Target, an Imm42 family immunity protein from Eikenella corrodens: MIFGDPYKFAIQFDFVNDWIGLDGEGIFSLIVNGNYHPDYLPNQSITILDCFDSLNYKIYNLENKRNNDELFNLNKDLSFKKMNLLLENLHVIDEVTKFFEESVLDIPEIMTNKNYIWILYSMNSEKIIFRNSKGMVEELIFNRGYCYSVIYSALKWAKKYYSSSGMFDNIV

Starting design, an 81-residue minibinder: MSEAERAAANFEEAYREIVRRYREAVERNAPGEEVRRLYAEAKRIFQENLAGITDRRARFRARRDMRILFIGFEEYLQRFE

Predicted structure:
Amino acid sequence: MIFGDPYKFAIQFDFVNDWIGLDGEGIFSLIVNGNYHPDYLPNQSITILDCFDSLNYKIYNLENKRNNDELFNLNKDLSFKKMNLLLENLHVIDEVTKFFEESVLDIPEIMTNKNYIWILYSMNSEKIIFRNSKGMVEELIFNRGYCYSVIYSALKWAKKYYSSSGMFDNIV
Amino acid sequence: MSEAERAAANFEEAYREIVRRYREAVERNAPGEEVRRLYAEAKRIFQENLAGITDRRARFRARRDMRILFIGFEEYLQRFE
Repeated sequence: MIFGDPYKFAIQFDFVNDWIGLDGEGIFSLIVNGNYHPDYLPNQSITILDCFDSLNYKIYNLENKRNNDELFNLNKDLSFKKMNLLLENLHVIDEVTKFFEESVLDIPEIMTNKNYIWILYSMNSEKIIFRNSKGMVEELIFNRGYCYSVIYSALKWAKKYYSSSGMFDNIV
Repeated sequence: MSEAERAAANFEEAYREIVRRYREAVERNAPGEEVRRLYAEAKRIFQENLAGITDRRARFRARRDMRILFIGFEEYLQRFE
């Protein structure tokens, strides 16, 4: 099952077990310019419903669409480095914690080895900055709202699939 | 307070205490060894308290908070490597 364009930003998941209508165990990935995140198969299955719950939390942060022209306009390597250095103050400086929660497209269930997928906004554009499978920093620029639309599409599917839970009632 | 509410409250209390100790340690530039010990303690405490949370949404939020705090520990400790 895949949502969005894997050569831009996409979400892919597959159930490992035939547990239809349950939380579901399987594999869940974000795909950024053909790079899987995580870039390896986990040694443990992941709870698919938990991943969708994390996406549902993320959608609110993407609705706020706060601009960061300074970081958006920096060279991709400098921007990536600066954002990662801020994480030394995670939970120490409240503004850094808020920035992380608003600017990371990643979900906690699949975050590994500090491979964060950053999202920044400027005017009518959004930018993804990430480290590819070869360890090099890449950036992609989209029209504002693309990543939101991909996540929303995945959540519409989850709402239908998990309809008895009520967990996705905020999704129209 | 129900059993489920008590388990989530226990995790929240442990989380706040670890965050308080972590923030204090970082603010006074504590040695890496001290922060590594706090991190090991946090891993044990959160693992124990997560096991008691049966409510799905509460467990999800607790795991998310724990994961993001661990990112903070990992990023801070890099300076000593």

The site combines an acidic patch (Asp23, Asp50, Asp53), nonpolar surface around Leu90, Phe100 and Pro108, and loops carrying His91, Val92, Lys114 and Tyr116. The binder meets it with helices 1 and 3. Every structure and outcome here is a model's prediction, not a laboratory measurement. Mutations are always in the binder, and the partners they contact belong to the target.

Trial 1. Arg56 forms salt bridges with target Asp23 and Asp50, Arg63 pairs with Asp50, and Ile71 lies against Leu90 and Tyr116. What does R56K+R63E+I71Y do?

Prediction: It underperforms the starting design in silico. The binder docks differently, with Tyr71 against target Ile2 and Pro6 and no lasting partner for Lys56 or Glu63. Placing glutamate beside an acidic patch may contribute, but no mutation is tested alone.

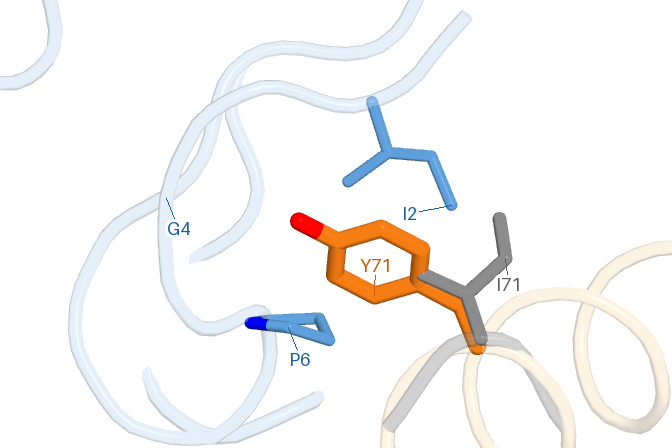
I71Y near target Ile2, Gly4 and Pro6, binders superimposed, with the old side chain gray, the new one orange and target residues blue. Dashes in these pictures mark polar contacts in a single prediction; some don't hold up in repeat predictions, and the text doesn't count them.

Trial 2. Phe60 rests on target Asp53 and Ser54, and Gln78 on Lys114. How does F60I+Q78D compare?

Prediction: The pair is advantageous and becomes the best design so far. Ile60 fits against Leu49, Asp50 and Asp53, while Asp78 forms a salt bridge with Lys114. Binder Arg64 also pairs with Asp53. Either a better fit or the added charge pairing could be responsible.

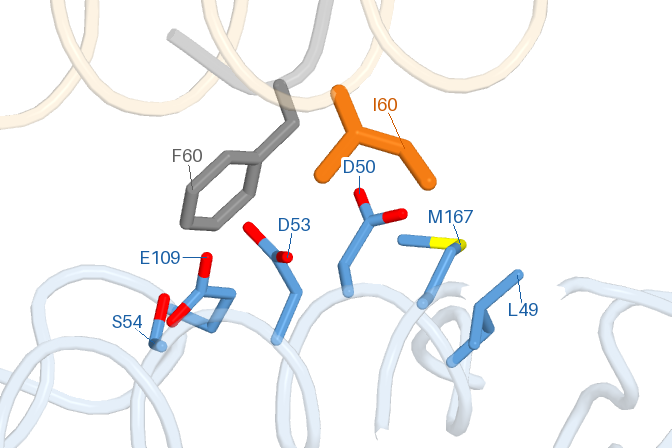
F60I with target Leu49, Asp50, Asp53 and Ser54.

Trial 3. Glu74 only grazes target Asn113. What follows from E74S?

Prediction: The mutation is beneficial and is carried forward. Ser74 likewise just brushes Asn113, so its own contacts do not explain the gain. Elsewhere, binder Glu75 now touches Asn113 and Arg56 hydrogen-bonds to the Leu22 backbone.

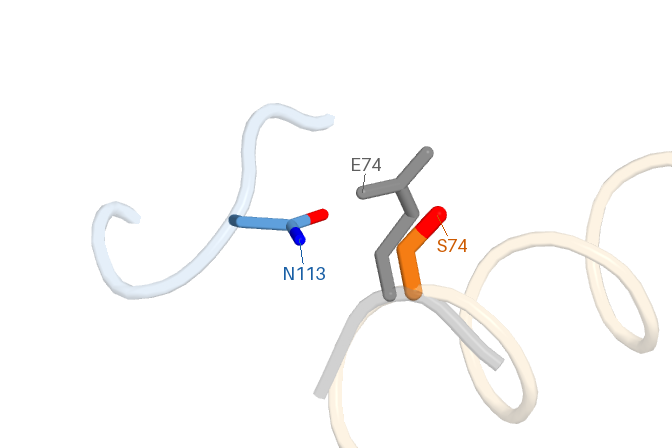
E74S beside target Asn113.

Trial 4. Ile71 sits against target Met111 and Tyr116. Glu75 pairs with Lys114 and hydrogen-bonds to its backbone and to Tyr116. What is the effect of I71T+E75F?

Prediction: It underperforms the best design so far by a wide margin in silico. Thr71 hydrogen-bonds to Tyr116, while Phe75 lies across Asn84, Leu87, Glu88 and Lys114 without any of glutamate's polar bonds. That loss may matter, as may the smaller side chain at 71.

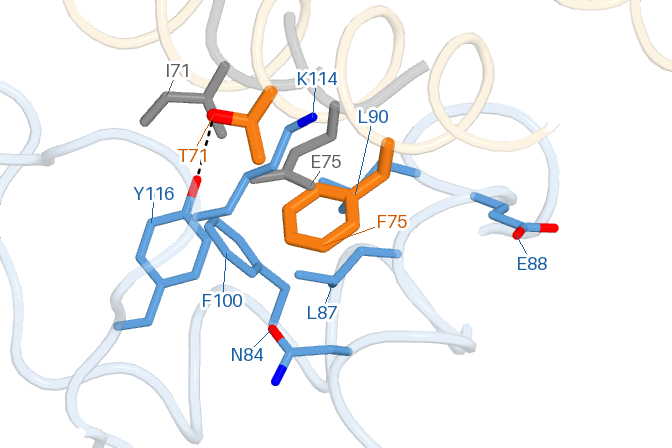
I71T+E75F with target Leu87, Leu90, Lys114 and Tyr116.

Trial 5. Arg59 makes a salt bridge with target Asp23. How does R59G fare?

Prediction: It is deleterious. Gly59 has no persistent contact, and binder Arg67 loses its pairing with Asp50. Removing a positive charge from this acidic region probably hurts, and glycine may also loosen the helix.

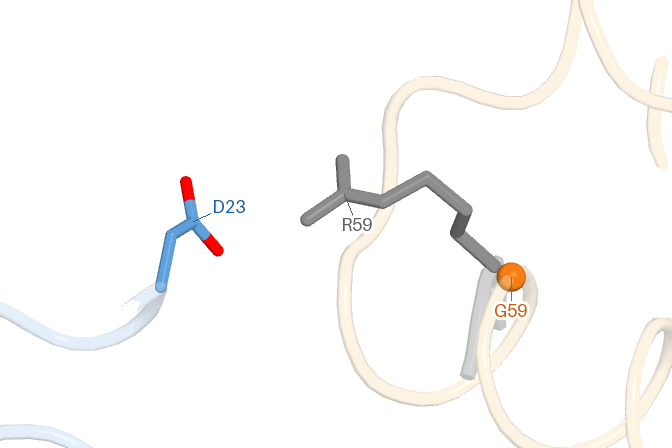
R59G beside target Asp23.

Trial 6. Arg23 hydrogen-bonds to the target's His91 backbone and pairs with Asp94. Arg64 pairs with Asp53 and leans on Tyr57 and Pro108. What happens with R23F+R64Y?

Prediction: The combination is severely damaging, and no reliable binding mode emerges. Aromatic rings cannot reproduce either salt bridge, a plausible cause, although the two effects cannot be separated.

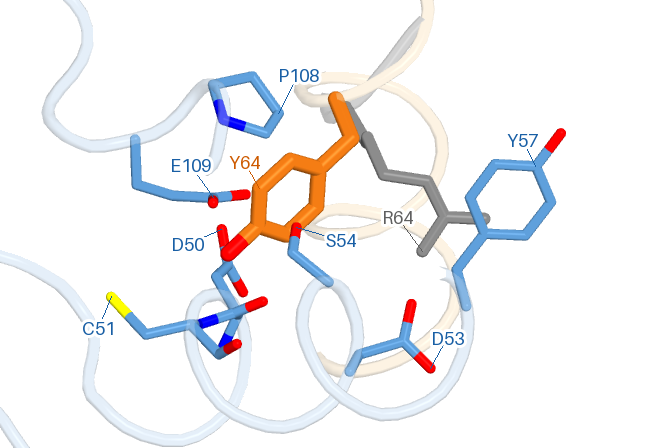
R64Y, binders superimposed, with target Asp53, Tyr57 and Pro108.

Trial 7. Arg57 touches target Met167 and hydrogen-bonds to the Gly166 backbone, Arg64 pairs with Asp53, and Glu75 bonds to Lys114 and Tyr116. Where does R57L+R64K+E75D lead?

Prediction: It is strongly deleterious, leaving the binder's placement uncertain. Two mutations keep their charge but alter reach or bonding geometry, and leucine has no side-chain hydrogen-bond donor. Any of them could contribute.

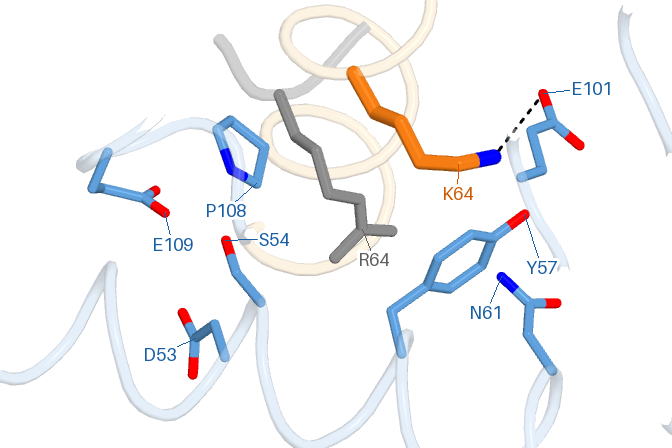
R64K with target Asp53, Tyr57 and Pro108.

Trial 8. Arg23 engages target His91, Val92 and Asp94. What does R23V do on its own?

Prediction: It underperforms in silico. Val23 touches only His91, the binder shifts, and its Tyr22 leaves His91 and Val92. Arginine's length and hydrogen bonding seem to help position helix 1 on this loop.

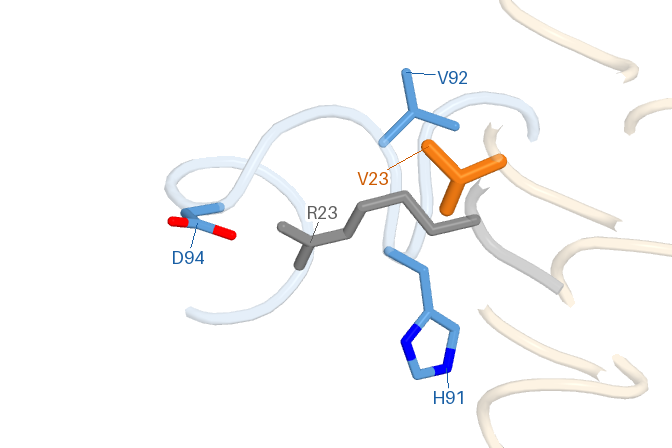
R23V with target His91, Val92 and Asp94.

Trial 9. Val26 makes a nonpolar contact with target Val92. How does V26Q compare?

Prediction: The mutation is highly damaging. Gln26 still touches Val92 and adds a hydrogen bond to the Glu88 backbone, but the binder moves and its Tyr22 loses His91. A compact nonpolar side chain probably fits here better than a long polar one.

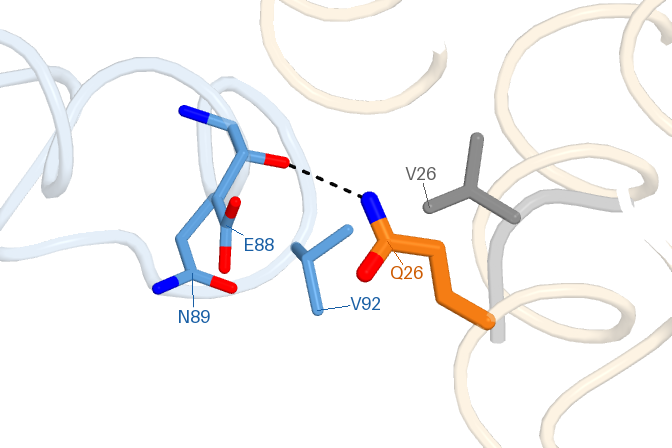
V26Q with target Glu88, Asn89 and Val92.

Trial 10. Ile68 touches target Pro108 and bonds through its backbone to His91, while Arg79 is only marginally in contact with Glu88. What comes of I68T+R79Y?

Prediction: The pair underperforms badly in silico and yields no dependable docked structure. A hydroxyl at 68 may suit its largely nonpolar surroundings poorly, but Tyr79 could also be responsible.

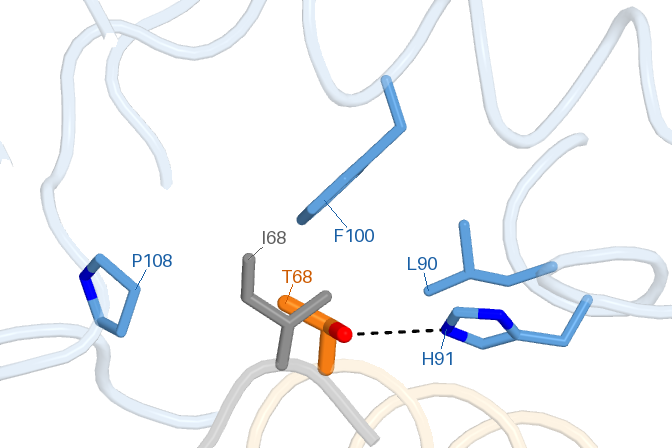
I68T with target Leu90, His91, Phe100 and Pro108.

Trial 11. Tyr22 covers target His91 and Val92, Arg63 pairs with Asp50, and Ile68 meets His91 and Pro108. What is expected of Y22T+R63P+I68V?

Prediction: The set is strongly deleterious. The binder relocates, putting Thr22 on Trp19, Pro63 on Tyr36 and Val68 on Asp14. Proline is a likely suspect because it removes a salt bridge and tends to break helices, though it is not isolated.

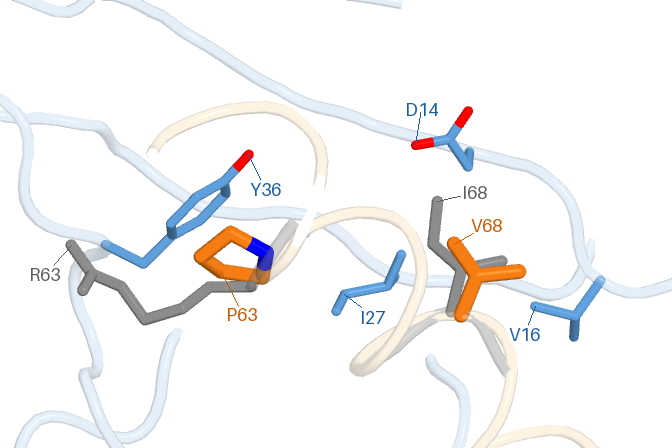
R63P+I68V, binders superimposed, near target Asp14, Val16, Ile27 and Tyr36.

Trial 12. Arg23 holds the target's His91 loop, Ile60 nestles among Leu49, Asp50, Asp53 and Met167, and Arg67 pairs with Asp50 and Glu109. How does R23M+I60L+R67S perform?

Prediction: It is very damaging, and the model finds no convincing arrangement. Losing two arginines that face acidic residues is a reasonable explanation, so little can be concluded about leucine at 60.

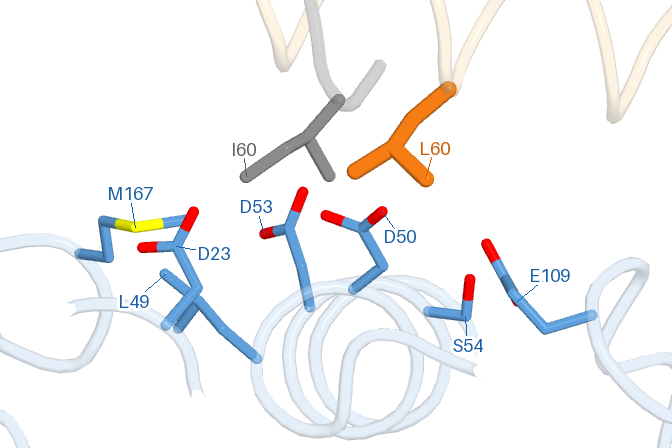
I60L with target Leu49, Asp50, Asp53 and Met167.

Trial 13. Leu69 contacts target His91, including through a backbone hydrogen bond. Ser74 skims Asn113, and Asp78 now hydrogen-bonds to that residue. What does L69V+S74Q+D78E bring?

Prediction: It greatly underperforms in silico. Val69 touches His91 without the hydrogen bond, Gln74 remains peripheral, and Glu78 rests on Lys114 instead of bonding to Asn113. The lost bonds may matter, as may valine's weaker helix preference.

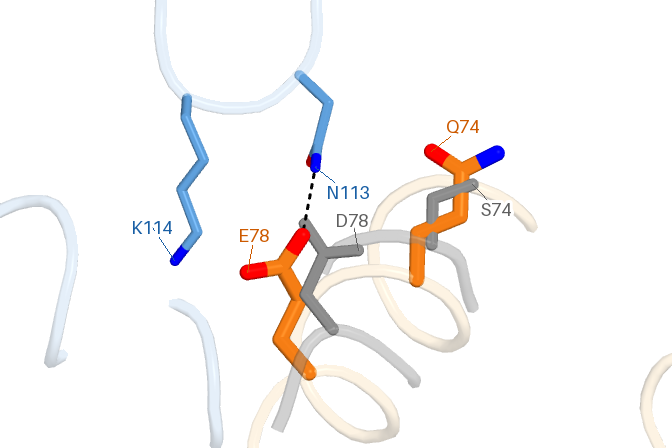
S74Q+D78E with target Asn113 and Lys114.

Trial 14. Glu75 lies against target Leu87 and Asn113 and bonds to Lys114 and Tyr116. What happens with E75D alone?

Prediction: It is severely deleterious. Asp75 keeps Leu87 and hydrogen-bonds to the Glu88 backbone, but loses Lys114 and Tyr116. Since the charge is unchanged, shorter reach is the likely cause. This mutation might also account for trial 7.

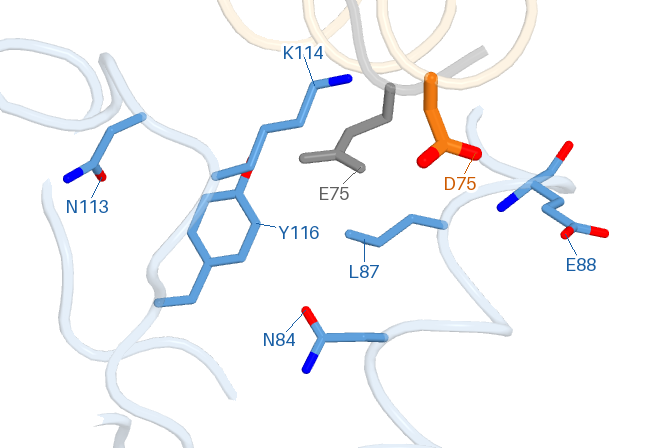
E75D with target Leu87, Glu88, Lys114 and Tyr116.

Trial 15. Tyr15 hardly reaches target His91, Tyr22 rests on His91 and Val92, and Glu75 bonds to Lys114 and Tyr116. How does Y15H+Y22R+E75H fare?

Prediction: It outperforms the best design so far in silico and is kept. The binder shifts, with His15 still peripheral and Arg22 hydrogen-bonding to the backbones of Glu88 and Leu90. His75 retains the Tyr116 hydrogen bond, adds one to the Asn84 backbone, and contacts Leu87, Glu88 and Lys114. Phe75 and Asp75 both lacked the Tyr116 bond, which suggests it matters more than negative charge, though no single mutation can be credited.

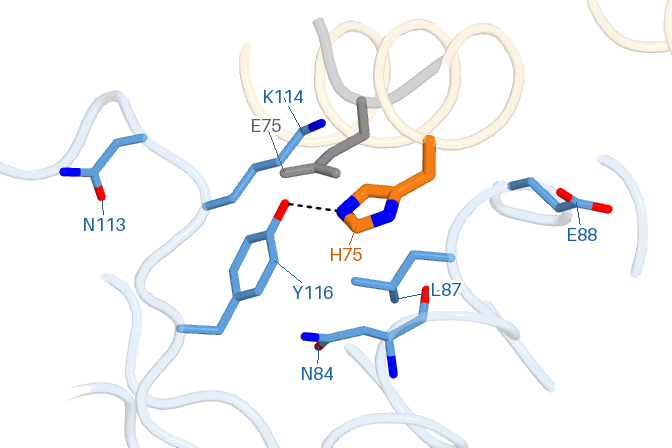
E75H with target Asn84, Leu87, Glu88, Lys114 and Tyr116.

The overall best design carries Y15H+Y22R+F60I+E74S+E75H+Q78D and is predicted to far outperform the start: MSEAERAAANFEEAHREIVRRRREAVERNAPGEEVRRLYAEAKRIFQENLAGITDRRARIRARRDMRILFIGFSHYLDRFE

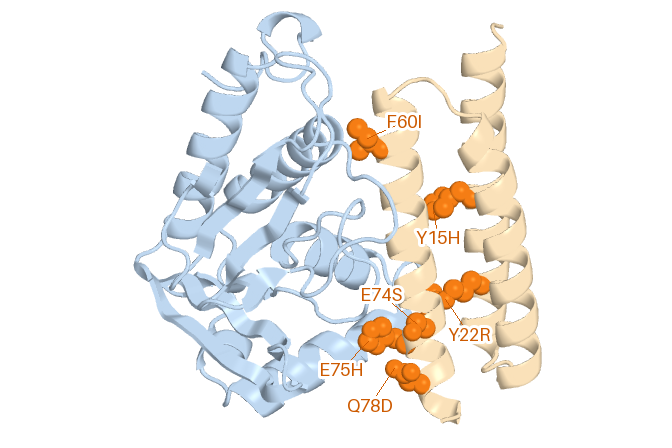
The final complex, with the target pale blue, the binder pale orange and side chains that differ from the start as orange spheres.

The predictions favor arginines along helix 3, at binder positions 56, 57, 59, 63 and 67, facing target Asp23, Asp50, Asp53, Asp106 and Glu109. Only Arg59 is tested alone. Binder Ile60 and Arg64 fit alongside, while Ile68 and Ile71 cover target Leu90 and Phe100.

At the target's His91 loop, the predictions favor long hydrogen-bond donors at binder positions 22 and 23, a compact nonpolar residue at 26 and leucine at 69. Near target Lys114 and Tyr116, they favor serine at 74, aspartate at 78 and a polar side chain at 75 that reaches Tyr116, such as histidine or glutamate.

The clearest things to avoid are valine at 23, glutamine at 26, glycine at 59 and aspartate at 75. Combined mutations also argue, less directly, against proline in helix 3 and against stripping positive charge from the face that meets the acidic patch.